Engineer: The target is a bacterial Core-binding (CB) domain-containing protein: MESGNATIEPKPQKLLDRVRSAIRLRHYSPRTEEAYVGWIRRFVFFHHKRHPTEMGDAEVRQFLSDLAEKQSVSASTQNQALNALVFLYREVLQLPLGKMEPFVRAKRPKNLPLC

The starting antibody Fv is: VH: EVKLDETGGGLVQPGRPMKLSCVASGFNFEYRRINWVRQSPEKGLEWVAQILFELVNYETYYSDSVKGRFTISRDDSKSSVYLQMNNLRAEDMGIYYCTSTVLGKPYWGQGTLVTVSA VL: DVVMTQTPLSLPVSLGDQASISCRSSQSLVLSNGNTYFHWYLQKPGQSPKLLIYKVSNRFSGVPDRFSGSGSGTDFTLKISRVEAEDLGVYFCSQHSYWPITFGGGTKLEIK

Predicted structure:
């Protein structure tokens, strides 16, 4: 049943408590839990402390691009950040993200024409 | 419906303390930064203090005119934000509003009057 | 801090006139997500400021369509197509794109 007629939003749990609960429900390790929380905090700080519920695809792409271009992180590190943010948005917030191509695809040769 | 309701204003002598409260409803209070803004005839609308949310450890910011004298705090379980004002001065007199932006829309309470008089 | 410069300071009009109020920011208010957190308020005598227009051009609920907002990066305009008596008061602009929140000095709309 829904509370839509009252128009008062239910009071949700703190977001990090929801993240930790979702991680633990899936039996991820404590190290994965802290890594994901760390990436979520870095993402928020990167965007001038905007809440993730006010951000989306563009903000995720900008953060991941900055990791590769300005901070020169490895593709493995950038993928860890992507996994944490995809988890946040799809599994915890249930907000859709579009398909995303990380900017750190330079280790694979571009599909150059054979002609 | 988003609501913000300020209380705690009144008459206070210079140098004395006062605490304002703001109770919020109708939005995810714990996800939003909350601000105090004041209004006086001399300075118009003036930002006073801001408190952020859990993800950034409830970080706080203050205008230079109130640093060291005012403390903003929040209690997410009560959907409330507070402004502890110490060593009040005549220039602190005005109407104090709490405000928050929800889905791009800034919401304000009705305000609470702070009068500083000898 | 972002400086918000509002003009005119006073705008005398007759009922039914068109009115136009300008607000300029000292830097672009457009954020990387494409949003511009620039807002207009009306404060009627004895009342708190009430939101009219949010994010440049969006009318808040219950605001008549004679109010319209427009603008870009640093230059913003509020227009009232046919001034009515209930429109009298002080109009403020604000920006929330950059910390701290800053406000224009106000424009008093008054009858000649």
């Amino acid at each position: 049943m829904e509370s839509g007629n009252a128009t008062i939003e239910p009071k949700p749990q703190k977001l990090l408590d929801r993240v930790r609960s979702a991680i633990r429900l899936r039996h991820y390790s404590p190290r994965t839990e802290e890594a994901y929380v760390g990436w979520i905090r870095r993402f928020v700080f990167f965007h001038h402390k905007r809440h993730p519920t006010e951000m989306g695809d563009a903000e995720v792409r900008q953060f991941l691009s900055d990791l590769a271009e300005k901070q020169s992180v490895s593709a493995s590190t950038q993928n860890q950040a992507l996994n944490a943010l995809v988890f946040l948005y799809r599994e915890v917030l249930q907000l859709p993200l579009g398909k995303m191509e990380p900017f750190v695809r330079a280790k694979r040769p571009k599909n150059l024409p054979l002609c | 419906e988003v609501k913000l309701d300020e209380t705690g204003g009144g008459l206070v002598q210079p140098g004395r303390p006062m605490k304002l409260s703001c109770v919020a409803s109708g939005f995810n209070f714990e996800y939003r930064r909350i601000n105090w803004v004041r209004q006086s005839p001399e300075k118009g609308l003036e930002w006073v203090a801001q408190i952020l949310f859990e993800l950034v450890n409830y970080e706080t910011y203050y205008s230079d005119s109130v640093k060291g004298r005012f403390t903003i705090s929040r209690d997410d379980s009560k959907s409330s934000v507070y402004l502890q004002m110490n060593n009040l001065r005549a220039e602190d007199m005005g109407i104090y509003y709490c405000t928050s932006t929800v889905l791009g829309k800034p919401y304000w309470g009705q305000g609470t009057l702070v009068t500083v008089s000898a | 801090d972002v400086v918000m410069t509002q003009t005119p300071l006073s705008l005398p009009v007759s009922l039914g006139d068109q009115a136009s109020i300008s607000c300029r920011s000292s830097q672009s208010l457009v954020l990387s997500n494409g949003n511009t957190y620039f807002h207009w308020y009306l404060q009627k005598p004895g009342q708190s400021p009430k939101l009219l227009i949010y994010k440049v051009s969006n009318r808040f609920s219950g605001v008549p369509d004679r109010f319209s907002g427009s603008g870009s990066g640093t230059d913003f305009t509020l227009k009232i197509s046919r001034v009515e008596a209930e429109d009298l008061g002080v109009y403020f602009c604000s920006q929330h794109s950059y910390w701290p929140i800053t406000f224009g000095g106000g424009t008093k709309l008054e009858i000649k």

Analyst: All structures and binding outcomes here are computed predictions, not assay measurements.

Engineer: Numbering each chain sequentially, heavy-chain E54 in CDR-H2 rests against target K14 and L16 and hydrogen-bonds to the L15 and L16 backbone, near the like-charged D17. Would E54->D help or hurt?

Analyst: Hurt, and badly, by prediction. No reliable pose emerges. Aspartate keeps the charge but is one carbon shorter, so in this arrangement it may not reach the target backbone.

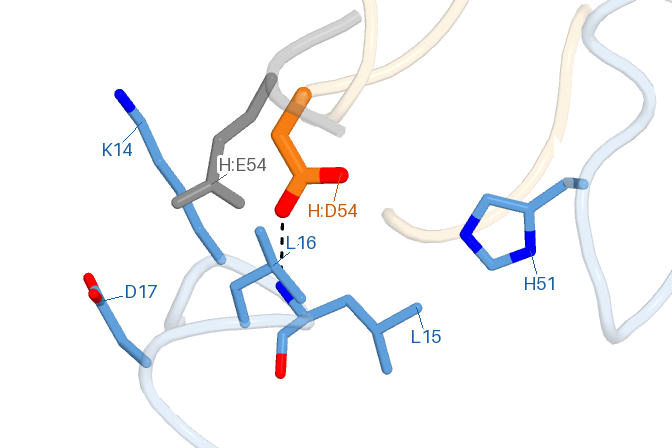
Heavy-chain E54->D, with the old side chain gray, the new one orange, and target K14, L15, L16, D17 and H51 blue. Dashes in these pictures mark polar contacts in a single prediction; a bond that most other predictions lack is treated as absent in the text.

Engineer: Heavy-chain V56 touches target F45 and K49. Is V56->L a downgrade from the baseline?

Analyst: Yes, a predicted downgrade. The variant cannot be placed with confidence; perhaps leucine is too long for the space.

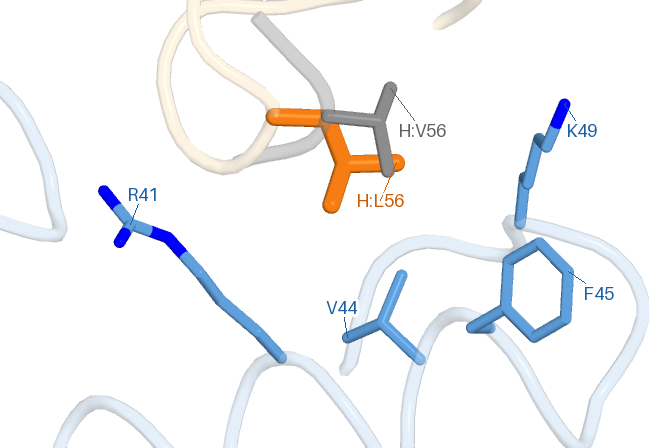
Heavy-chain V56->L beside target R41, V44, F45 and K49.

Engineer: Heavy-chain R33 in CDR-H1 hydrogen-bonds to the backbone of target H48 and K49. What would you expect from R33->V?

Analyst: Expect much stronger binding; this becomes the baseline. Valine sits against target K49, and the pose shifts. Heavy-chain Q50 gains a hydrogen bond to that lysine, while heavy-chain L52 and F53 pick up target F45 and V44, respectively. Heavy-chain Y31 and R32 lose their hydrogen bonds to target R18 and T53, and heavy-chain V56 leaves the lysine. Removing a long, positive side chain beside a lysine plausibly lets the loops settle onto the nonpolar surface.

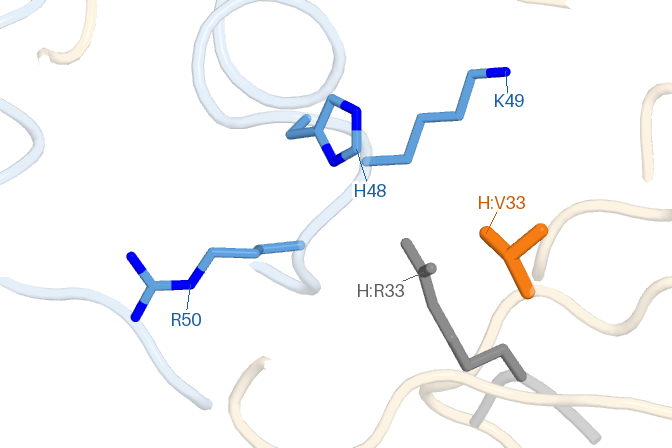
Heavy-chain R33->V with target H48, K49 and R50.

Engineer: Heavy-chain N57 only grazes target L16. True or false: N57->S strengthens binding.

Analyst: False; predicted binding is essentially unchanged. Serine is just as peripheral, which probably explains it, although light-chain S32 gains contact with target F46.

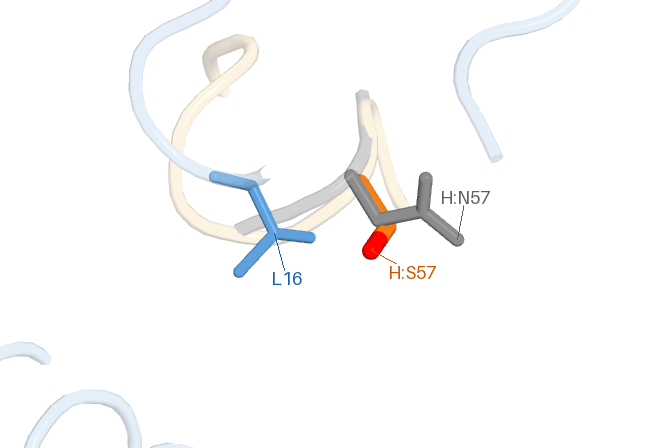
Heavy-chain N57->S near target L16.

Engineer: Heavy-chain L52 lies against target F45 and K49. Is the L52->F variant predicted to bind more strongly?

Analyst: No, it appears to bind far more weakly, with no dependable pose. The rigid ring may not fit where leucine does.

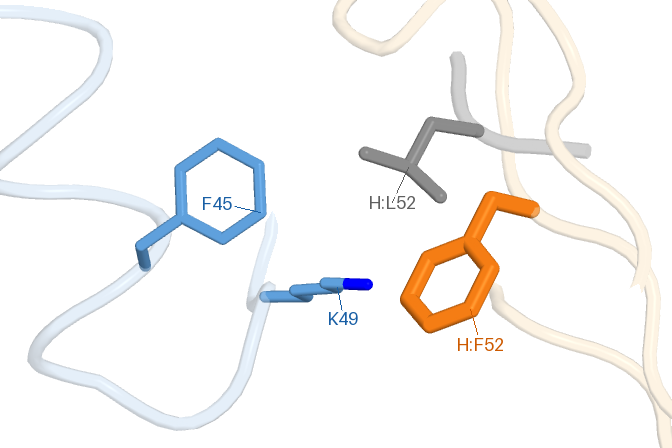
Heavy-chain L52->F with target F45 and K49.

Engineer: Back to heavy-chain N57, at the edge of target L16. Would N57->W raise or lower binding relative to the baseline?

Analyst: Lower it, the prediction says. Tryptophan reaches target L16, V37 and R41, so the contacts alone do not explain the loss. Touching more surface need not mean fitting better.

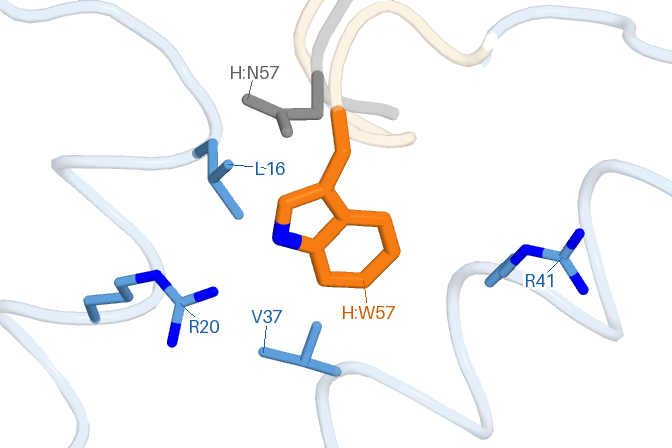
Heavy-chain N57->W among target L16, R20, V37 and R41.

Engineer: In the current baseline, heavy-chain E54 touches target K14 and L15 and still hydrogen-bonds to the L15 and L16 backbone. Would E54->D help or hurt here?

Analyst: Neither, really, as modelled. Aspartate loses the backbone bonds but stays against target L15 and hydrogen-bonds to target H51, which may compensate. A mutation that is costly in the starting design is tolerated once heavy-chain V33 is present. The baseline keeps glutamate.

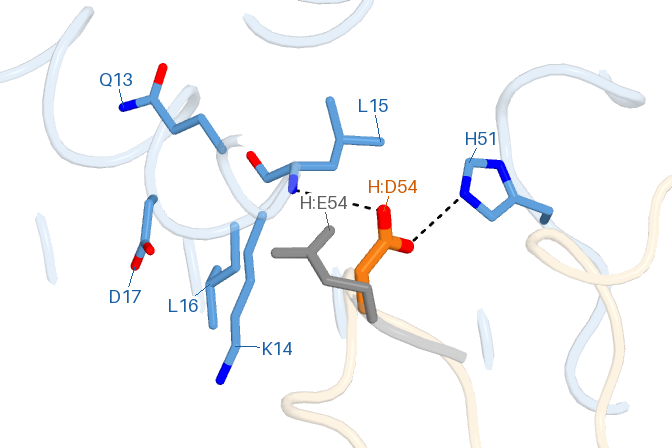
Heavy-chain E54->D with target K14, L15, L16 and H51.

Engineer: Light-chain H96 in CDR-L3 hydrogen-bonds through its backbone to target H48. Should H96->L count as a downgrade?

Analyst: No, it is predicted to be a lateral move. Leucine keeps that bond, presumably because it needs no particular side chain. New contacts from heavy-chain E54 to target L16 and light-chain S32 to target F46 bring no clear benefit.

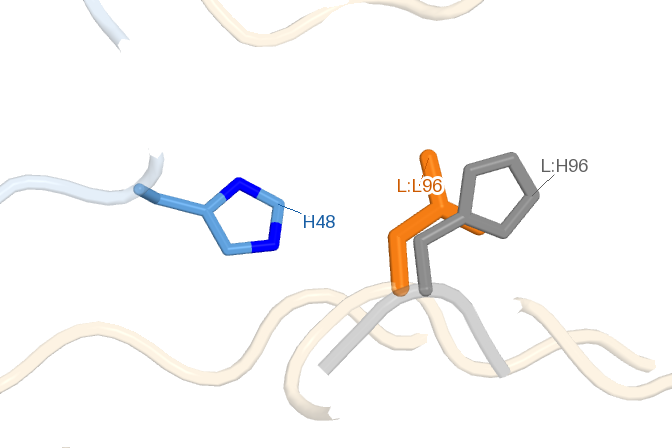
Light-chain H96->L beside target H48.

Engineer: What would you expect from heavy-chain L52->A, replacing the leucine that meets target F45 and K49?

Analyst: Expect much weaker binding. No convincing pose is found, and alanine probably leaves a gap. With phenylalanine also disfavored, this site seems to need leucine's size and shape.

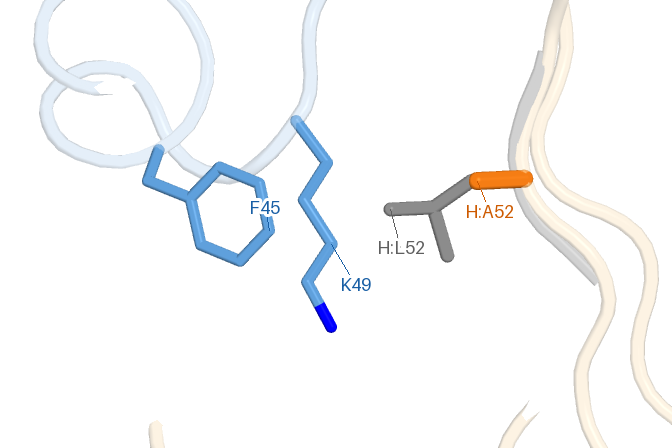
Heavy-chain L52->A laid onto the baseline pose, with target F45 and K49.

Engineer: Light-chain W99 in CDR-L3 just brushes target K49. True or false: W99->L strengthens binding.

Analyst: True, predicted binding improves, and this mutation joins heavy-chain R33->V in the baseline. Leucine also hardly reaches the lysine, but light-chain S32 gains a backbone hydrogen bond to target K70. The benefit may be indirect, with a smaller side chain letting neighboring loops adjust.

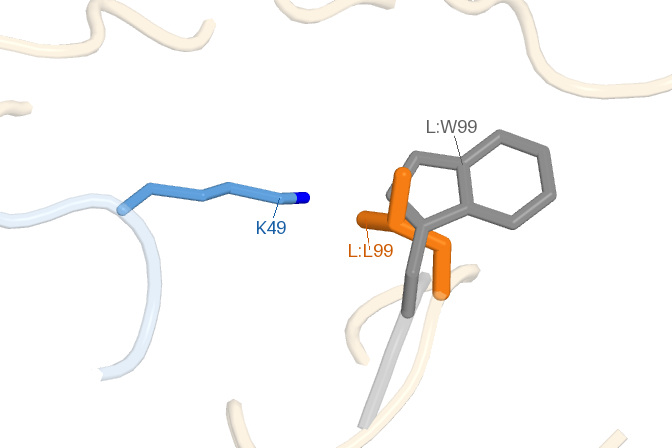
Light-chain W99->L near target K49.

Engineer: Heavy-chain R32 forms a salt bridge with target E54. Is R32->K predicted to bind more strongly?

Analyst: No, it appears comparable. Lysine preserves the bridge, and heavy-chain L55 adds contact with target L16. Either positive side chain seems to serve.

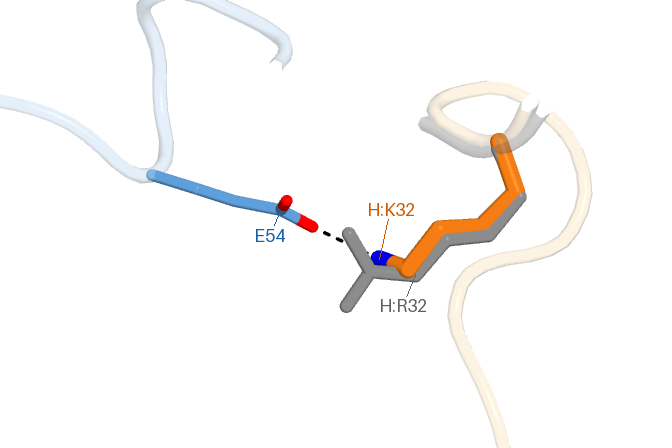
Heavy-chain R32->K with target E54.

Engineer: Heavy-chain V33 rests on target K49. Would V33->R raise or lower binding relative to the baseline?

Analyst: Lower it sharply, by prediction, leaving the pose uncertain. This reversal suggests that valine still matters with light-chain L99 present, probably because arginine brings bulk and like charge close to the target lysine.

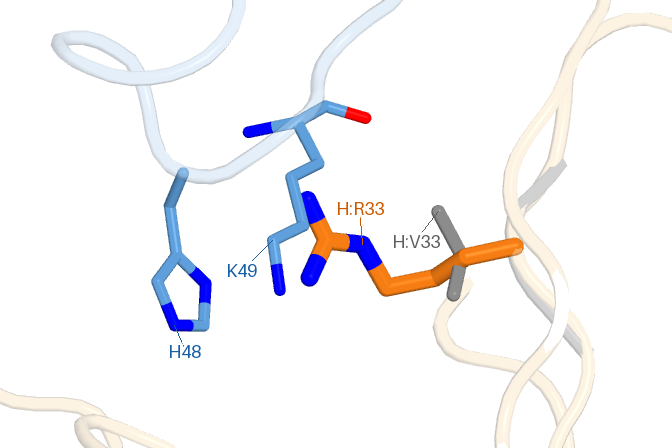
Heavy-chain V33->R laid onto the baseline pose, with target H48 and K49.

Engineer: Heavy-chain L55 nestles against target L15, I40 and P52. Would L55->F help or hurt?

Analyst: Hurt, according to the prediction. Phenylalanine keeps those partners and adds target L16, V44 and L88, while heavy-chain V56 trades target R41 for F45. The ring may fit only by nudging its neighbor out of a better position.

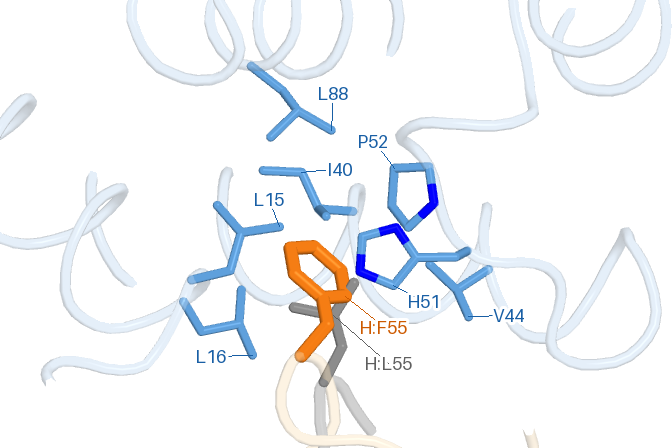
Heavy-chain L55->F among target L15, L16, I40, V44, P52 and L88.

Engineer: Heavy-chain N57 still has only glancing contact with target L16. Is N57->K a downgrade?

Analyst: No, essentially a lateral move in computed binding. Lysine lies against target L16 but brings its charge near target R20, so added packing and repulsion may cancel.

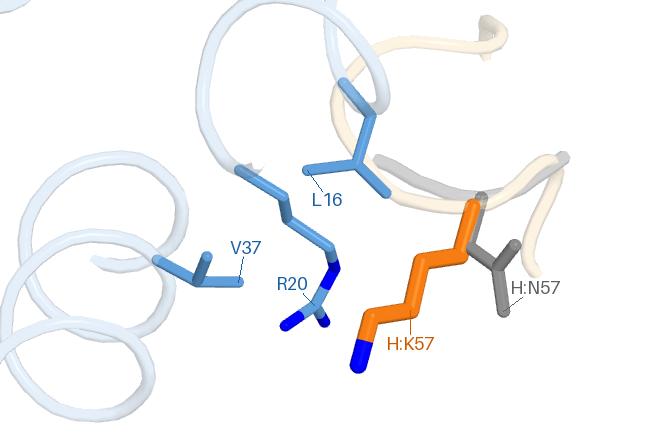
Heavy-chain N57->K with target L16, R20 and V37.

Engineer: Heavy-chain V56 now contacts target R41 and V44. What would you expect from V56->A?

Analyst: Expect far weaker binding. Alanine gives up those partners and touches target F45 instead, while heavy-chain L55 gains target L16. Valine's branched shape probably fills space against the helix that alanine cannot. Leucine is disfavored too, though that comparison comes from the starting design.

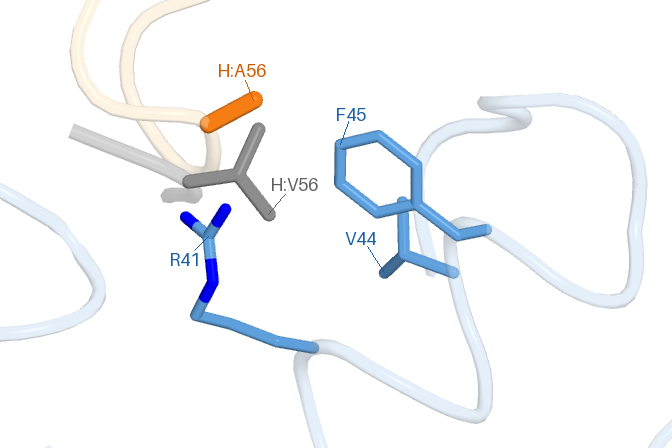
Heavy-chain V56->A beside target R41, V44 and F45.

Engineer: Light-chain S32 in CDR-L1 touches target F46, and its backbone hydrogen-bonds to target K70. True or false: S32->R strengthens binding.

Analyst: False; modelled binding stays about level. Arginine retains target F46 and replaces the hydrogen bond with a salt bridge to target D66, apparently an even exchange.

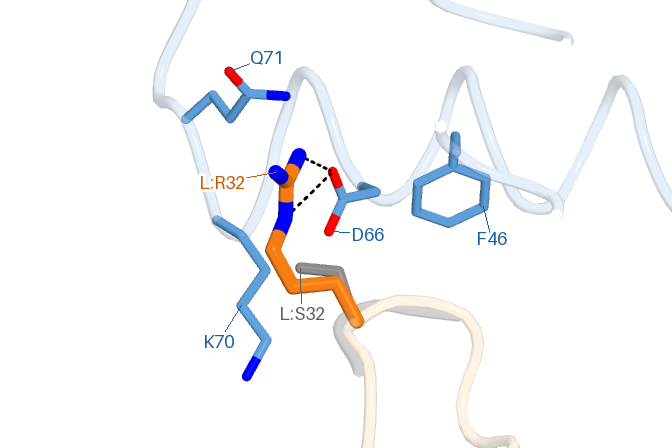
Light-chain S32->R with target F46, D66, K70 and Q71.

Engineer: Light-chain G34 skims target Q62. Is the G34->S variant predicted to bind more strongly?

Analyst: No, it appears comparable. Serine makes the same marginal contact, so its hydroxyl seems to add little.

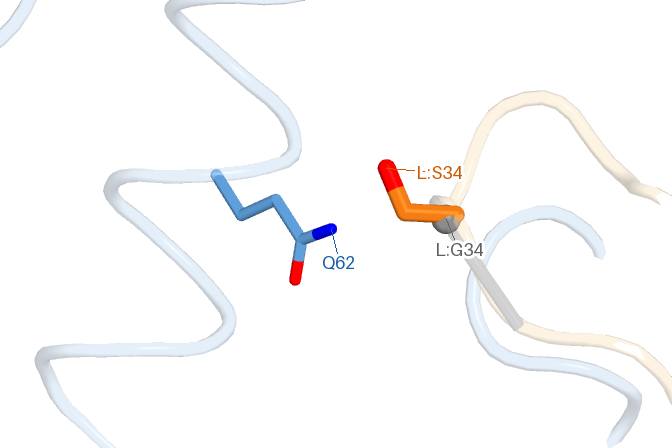
Light-chain G34->S near target Q62.

Engineer: Which design comes out best overall?

Analyst: The one carrying heavy-chain R33->V + light-chain W99->L, predicted with a confident interface to bind far better than the start: VH: EVKLDETGGGLVQPGRPMKLSCVASGFNFEYRVINWVRQSPEKGLEWVAQILFELVNYETYYSDSVKGRFTISRDDSKSSVYLQMNNLRAEDMGIYYCTSTVLGKPYWGQGTLVTVSA VL: DVVMTQTPLSLPVSLGDQASISCRSSQSLVLSNGNTYFHWYLQKPGQSPKLLIYKVSNRFSGVPDRFSGSGSGTDFTLKISRVEAEDLGVYFCSQHSYLPITFGGGTKLEIK

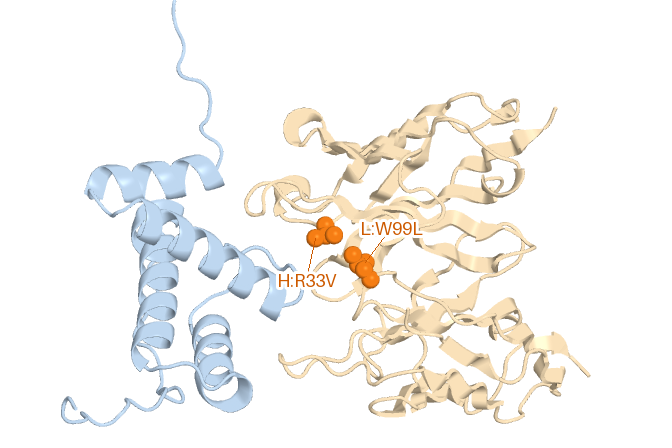
The final complex, with the target pale blue, the binder pale orange, and heavy-chain V33 and light-chain L99 as orange spheres.

Engineer: What does this target want from a binder?

Analyst: The predictions favor a closely fitted, nonpolar CDR-H2. Heavy-chain L52 meets target F45 and K49, heavy-chain F53 covers target V44 and K49 through H51, heavy-chain L55 meets target L15, I40 and P52, and heavy-chain V56 meets target R41 and V44. They also favor compact, uncharged valine at heavy-chain 33 and leucine over tryptophan at light-chain 99.

Polar contacts surround that core. Arginine or lysine at heavy-chain 32 pairs with target E54, heavy-chain E59 pairs with target R41, and heavy-chain Q50 bonds to target K49. Heavy-chain E54 reaches the target backbone at L15 and L16, and is the safer choice over aspartate. Light-chain L31, S32, N33, Y37 and H96 hold the region around target F46 and H48, partly through backbone bonds.

The predictions argue against arginine at heavy-chain 33, resizing heavy-chain 52 or 56, and large aromatic rings at heavy-chain 55 or 57. Overall, they favor side chains that fit over ones that simply touch more of the target.